The target is the nascent polypeptide-associated complex protein of Picrophilus torridus.

Target sequence: MNPREIRRMMAQMGIKSTEMSDVKQVIFKGKDKDYIIDNASVTMIEAQGQKTFQVLGNLREVKKEVEQYSEDDIKLVMEQAKVTREKAIEALKAANGEPAQAILNLTS

Starting nanobody, numbered sequentially along the chain: QLQLVETGGGLVKPGGSLRLSCVVSGFLIFARAMAWVRQAPGKELEWVSSIVPFLGATYYEDSVKGRFTISTDNAKNTLYLQMSSLKPEDTAVYYCARINLDPDKPDEDIDHWGQGTQVTVSS

Structure prediction before any mutation:
Amino acid sequence: MNPREIRRMMAQMGIKSTEMSDVKQVIFKGKDKDYIIDNASVTMIEAQGQKTFQVLGNLREVKKEVEQYSEDDIKLVMEQAKVTREKAIEALKAANGEPAQAILNLTS
Amino acid sequence: QLQLVETGGGLVKPGGSLRLSCVVSGFLIFARAMAWVRQAPGKELEWVSSIVPFLGATYYEDSVKGRFTISTDNAKNTLYLQMSSLKPEDTAVYYCARINLDPDKPDEDIDHWGQGTQVTVSS
Repeated sequence: MNPREIRRMMAQMGIKSTEMSDVKQVIFKGKDKDYIIDNASVTMIEAQGQKTFQVLGNLREVKKEVEQYSEDDIKLVMEQAKVTREKAIEALKAANGEPAQAILNLTS
Repeated sequence: QLQLVETGGGLVKPGGSLRLSCVVSGFLIFARAMAWVRQAPGKELEWVSSIVPFLGATYYEDSVKGRFTISTDNAKNTLYLQMSSLKPEDTAVYYCARINLDPDKPDEDIDHWGQGTQVTVSS
């Protein structure tokens, strides 16, 4: 099968390939970290109504700061110790998530 | 970026053998359809062989069937053409080519070409 015949066979099988040449970066948003591909080459492949993506490039990982404390606990520490949100989170982290201990540490 | 680079051409006597290589970057050849195409002096482009690695399928033009073998090394992202029992009629520039599977470009059979490598079969 020459290239034209292969293209025809692929179309009959419902296989399509599209280059997404305007995409320069791909970010996979993870629960605890993001996976970032810079200078990405992206191809979308459709087969049997499904879209899959081939992504080539340099992978790097960026860890997220995951909030492990409830909004109510953070607000309680902020209000009782008169600190910023960031400082309240730091104090909760140092106190193993216990708001009373975090407040005591900030007010002693 | 996307590149196809052919090597392995040269001068060989009739009945000899050569192996052409095409090193690919910018995409994975396993997920594509690939071809070898040649152009003899003063002639039009002629399809030689095709491979669809993810289907395990190979195809050959009648004049090279049984003499040429197309293959891939997916770990090296490299396409090969093993040529045996070479004839003066095989003298040409050989191109590595990627087959166009984009439905938005219906007039293109090949969407990327290498630079070509010269094969000369002569006494």

All structures are computed, and every binding outcome is inferred from them rather than measured.

The first mutant carries I99V in the binder's CDR3, where isoleucine rests against the target's helical residues P3, I6 and R7. After this replacement, the binder shows parity in predicted affinity with the starting design, which remains the working design. V99 keeps target P3 and R7 but no longer reaches I6, suggesting that a slightly smaller branched side chain suffices.

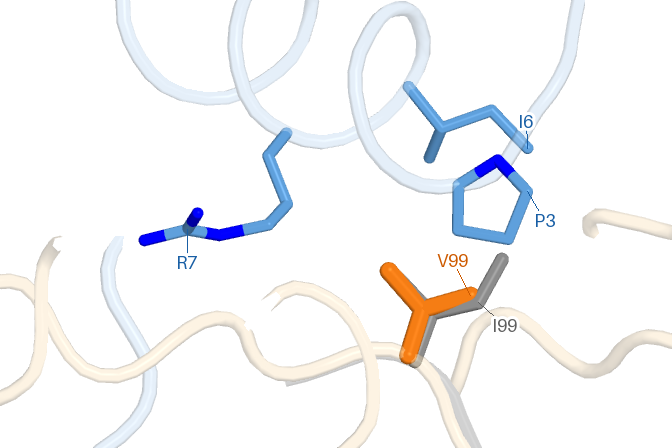
I99V beside target P3, I6 and R7, with the old side chain gray, the new one orange and target residues blue. Each close-up shows one of several predicted models, with close polar atoms joined by dashes; only those that persist from model to model count as bonds in the text.

The next mutant combines G26Y in CDR1 with V52L in CDR2. The glycine grazes target S41 and L56, and the valine sits against target I6 and M10. Predicted affinity is essentially unchanged, and neither replacement is kept. Y26 remains peripheral, while L52 meets the same hydrophobic pair as valine, so the added bulk appears to find little new surface.

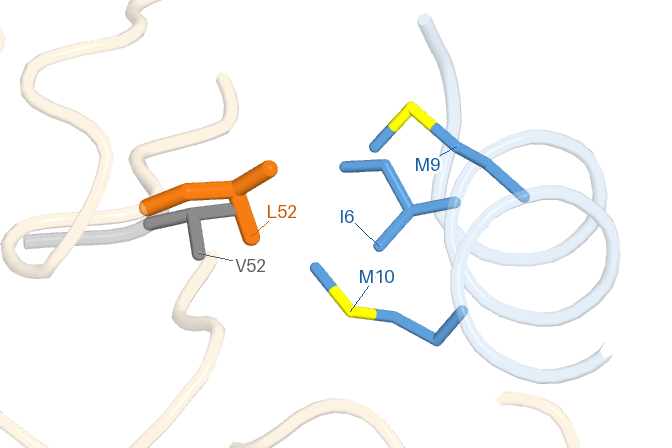
V52L with target I6, M9 and M10.

D109N removes the charge from a CDR3 aspartate that lies against target R4 and R7 and forms salt bridges with both. The mutant is predicted to match the working design, so D109 stays. Asparagine still touches both arginines and hydrogen-bonds to R7. New contacts from binder G26 to target S41 and binder A31 to target Q54 may offset the lost charge pairing.

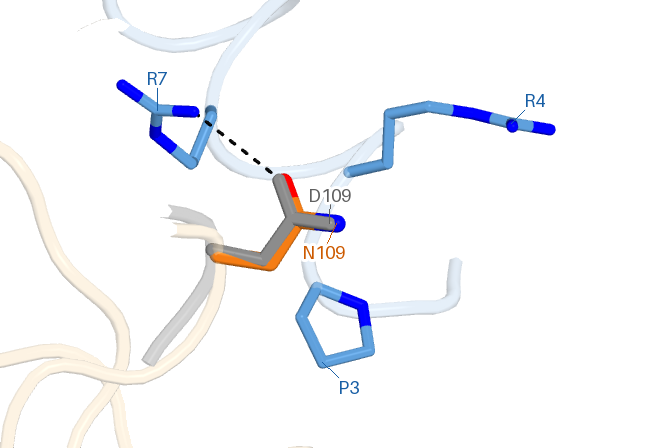
D109N with target P3, R4 and R7.

P106E replaces a CDR3 proline whose backbone hydrogen-bonds to target R7. The binder is expected to bind about as well as before, and proline is retained. E106 preserves the bond, which needs no particular side chain, but forms no salt bridge. Nearby contacts shift in both directions: binder N100 settles against target R7, while binder D109 loses its salt bridge to target R4.

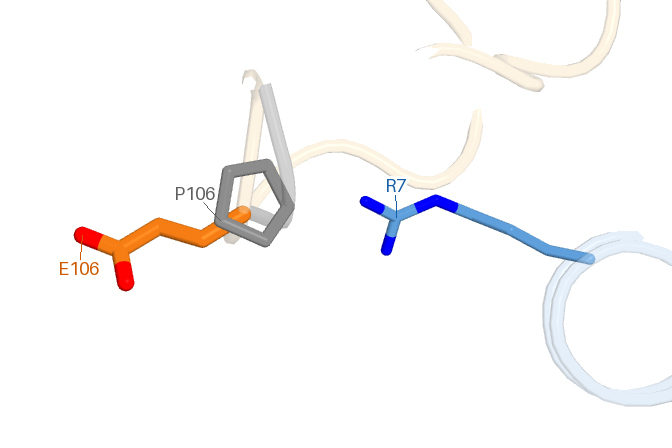
P106E with target R7.

F54A truncates a CDR2 phenylalanine that leans on target M10. Computed affinity stays about the same, and the replacement is set aside. A54 has no persistent target contact, and binder L28 loses its packing against target Q54. The ring may be dispensable because binder V52 and L101 also cover the methionine.

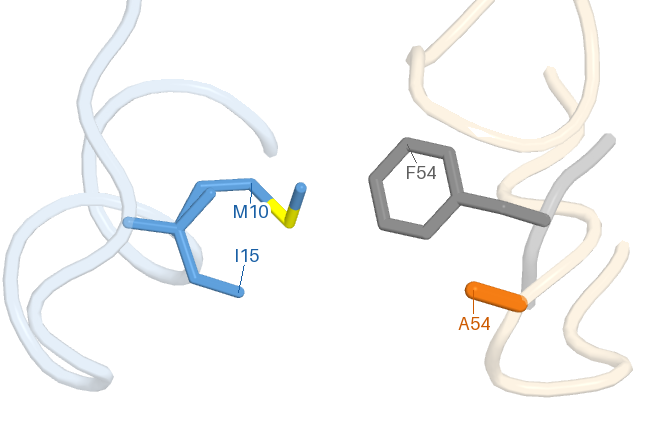
F54A with target M10 and I15.

R32Q alters a CDR1 arginine that hydrogen-bonds to S17, in a target strand. This mutant outperforms the working design in the predictions and takes its place. Q32 keeps the bond, and binder framework residue L2 now meets target E19. A shorter, neutral polar side chain may fit more easily against the strand while doing the same job.

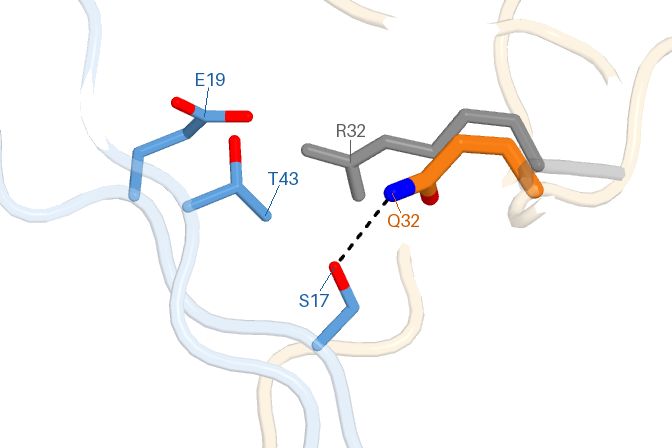
R32Q with target S17, E19 and T43.

On that background, N100S shortens a CDR3 residue with a backbone hydrogen bond to target R7. Modelled affinity is level with that of the working design, which keeps N100. Serine makes the same main-chain bond, probably explaining the tolerance. Added backbone bonds from binder L28 to target Q54 and binder D102 to target R7 bring no evident benefit.

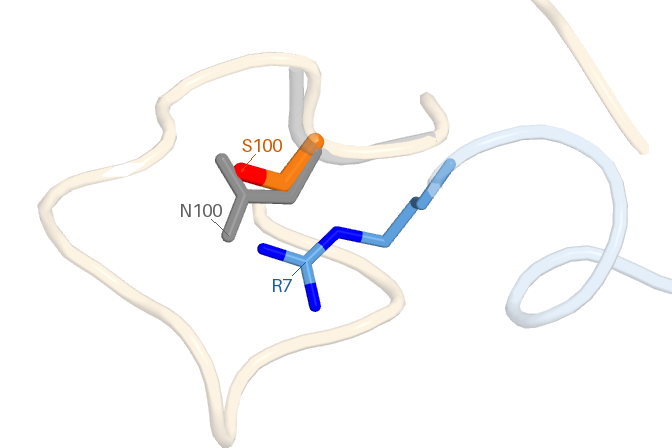
N100S with target R7.

Y59N and I110F are made together. In CDR2, Y59 lies against target M1 and I6, and in CDR3, I110 touches target P3. Predicted affinity is greatly reduced, and both replacements are discarded. The mutant cannot be placed reliably on the target, so its contacts are unknown. Losing aromatic packing or crowding the target's proline could each be responsible, and the pair does not separate them.

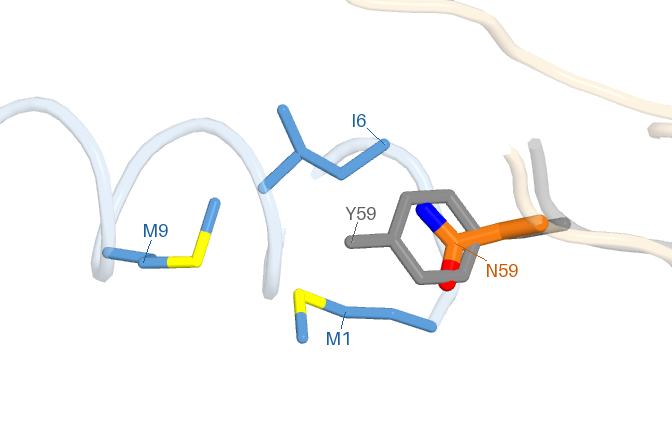
Y59N with target M1, I6 and M9.

A31N enlarges a CDR1 alanine that only brushes target I45 and Q54. The mutant is predicted to outperform the working design, and A31N is carried forward with R32Q. N31 packs against target I45, and the backbone of binder L28 gains a hydrogen bond to target Q54. The longer side chain plausibly closes a gap between CDR1 and the target's strands.

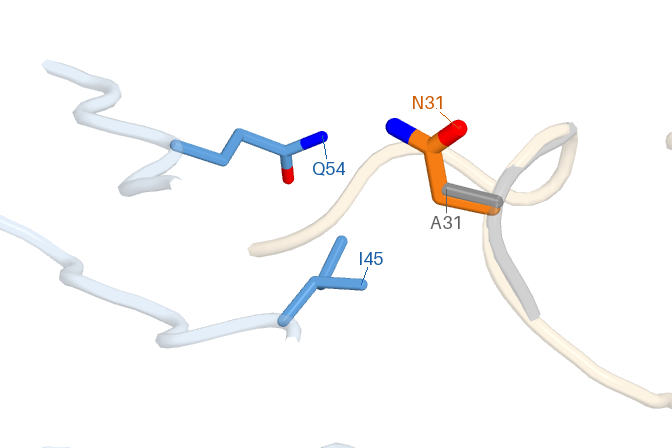
A31N with target I45 and Q54.

E108D shortens an acidic CDR3 residue that engages target R7 through a backbone hydrogen bond. The binder shows parity in computed affinity with the working design, so E108 remains. D108 conserves both charge and bond, which probably accounts for the result. Elsewhere, binder N31 trades target I45 for Q54, and binder L28 loses its bond to that glutamine.

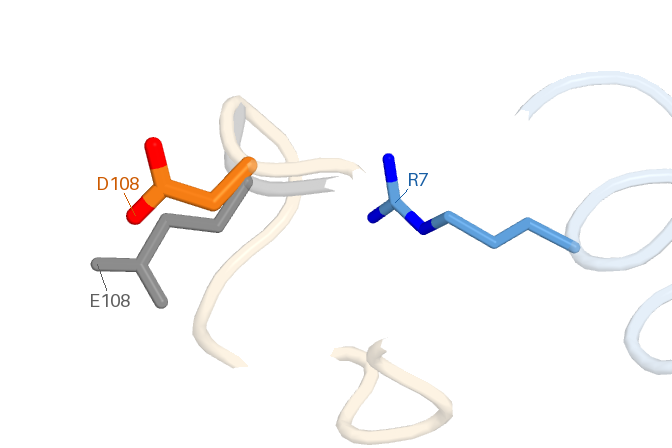
E108D with target R7.

Another mutant pairs F30Y with I99V. F30, in CDR1, has no lasting contact with the target, whereas I99 touches target P3, I6 and R7. Expected affinity is about the same, and the pair is not adopted. Y30 stays unengaged and V99 here retains all of isoleucine's partners, consistent with conservative replacements. A main-chain hydrogen bond between binder D102 and target S17 is among the contacts lost without apparent net cost.

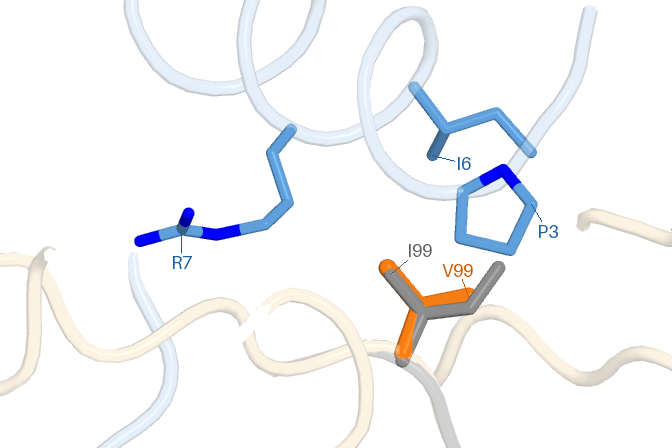
I99V with target P3, I6 and R7.

F30Y is then combined with K105A, joining the unengaged CDR1 position to a CDR3 lysine whose backbone hydrogen-bonds to target R7. The mutant slightly outperforms the working design in predicted affinity, and both replacements are kept. Neither new residue holds a steady target contact, and binder P106 also loses its bond to R7, but binder D107 gains a salt bridge to that arginine. Removing a positive charge may help this acidic loop approach it. The earlier neutral result with F30Y points toward K105A, although neither is tested alone.

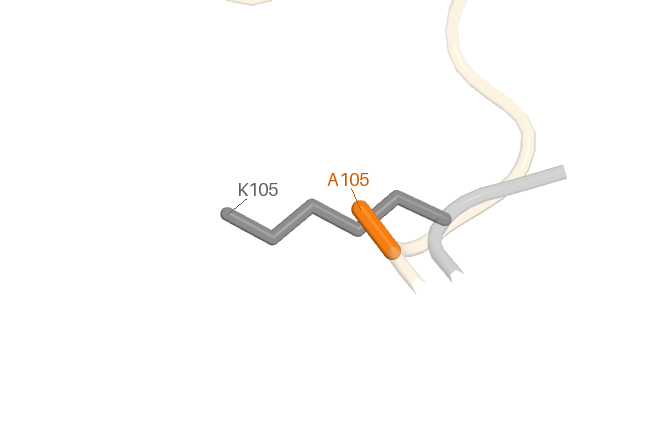
K105A, with no target residue near enough to be drawn.

Q32Y puts an aromatic ring in place of the CDR1 glutamine that hydrogen-bonds to target S17. After this replacement, the binder shows a large loss in predicted affinity relative to the working design, and Q32 stays. Y32 hydrogen-bonds to target S17 and E19 and packs against S17 and T43. However, binder L2 and R98 lose their packing on E19, and binder D102 loses its main-chain bond to S17. The rigid ring may make its own contacts at the expense of the surrounding fit.

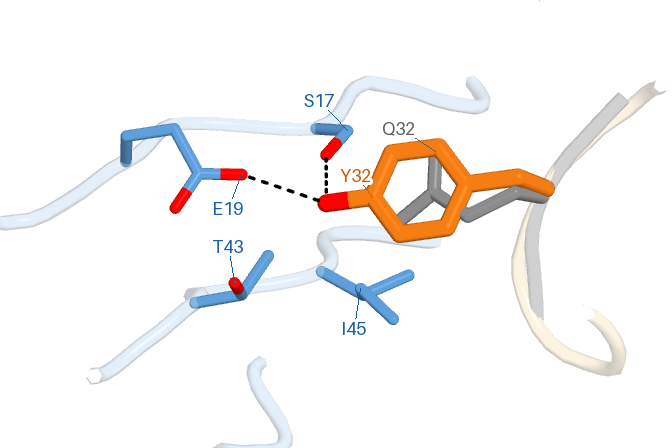
Q32Y with target S17, E19, T43 and I45.

N100L places a hydrophobic side chain on the CDR3 position whose backbone bonds to target R7. Modelled affinity is reduced, and asparagine is retained. L100 keeps the bond and packs against R7, while binder D102 gains a salt bridge to target K16 but loses its bond to target S17. Packing of binder R98 on target E19 and binder L55 on target M13 also disappears. Since serine is tolerated, this position may prefer a small polar residue, with leucine shifting the loop along the strand.

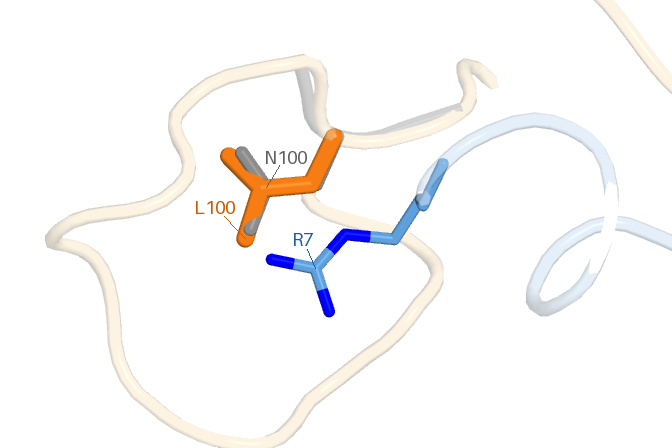
N100L with target R7.

The best design overall carries F30Y, A31N, R32Q and K105A. It is predicted to bind far better than the starting nanobody, with moderate confidence in the modelled interface.

Final sequence: QLQLVETGGGLVKPGGSLRLSCVVSGFLIYNQAMAWVRQAPGKELEWVSSIVPFLGATYYEDSVKGRFTISTDNAKNTLYLQMSSLKPEDTAVYYCARINLDPDAPDEDIDHWGQGTQVTVSS

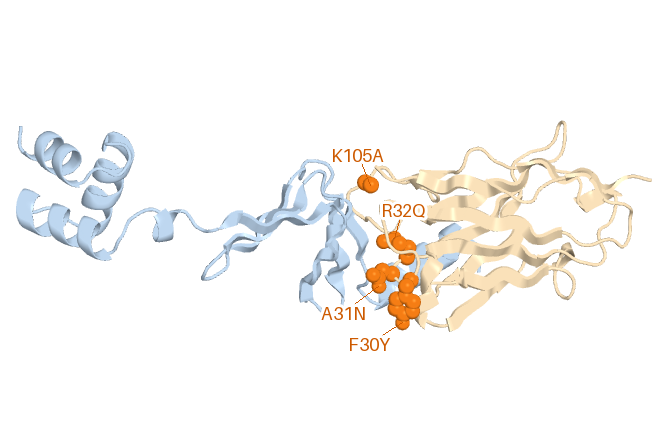
The whole final complex, with the target pale blue, the binder pale orange and side chains that differ from the start as orange spheres.

Against this target, the predictions favor a binder that covers the N-terminal segment, especially target M1, P3, I6 and M10, with hydrophobic side chains at binder W47, V52, L55, Y59, I99, L101 and I110. Leucine at 52, valine at 99 and alanine at 54 are tolerated without gain. Target R4 and R7 are met by CDR3 backbone groups and the acidic D107 and D109, although asparagine serves at 109. Alanine at 105, together with tyrosine at 30, is slightly preferred.

Along the target's strands, the favored arrangement pairs the main chain of binder L101 and D102 with target S17, and binder R98 with target E19. The clearest predicted gains come from neutral amides in CDR1: asparagine at 31, near target I45 and Q54, and glutamine at 32, bonded to target S17. The predictions disfavor tyrosine at 32, leucine at 100 and the combination of Y59N with I110F, and they do not reward a side chain merely for making more contacts.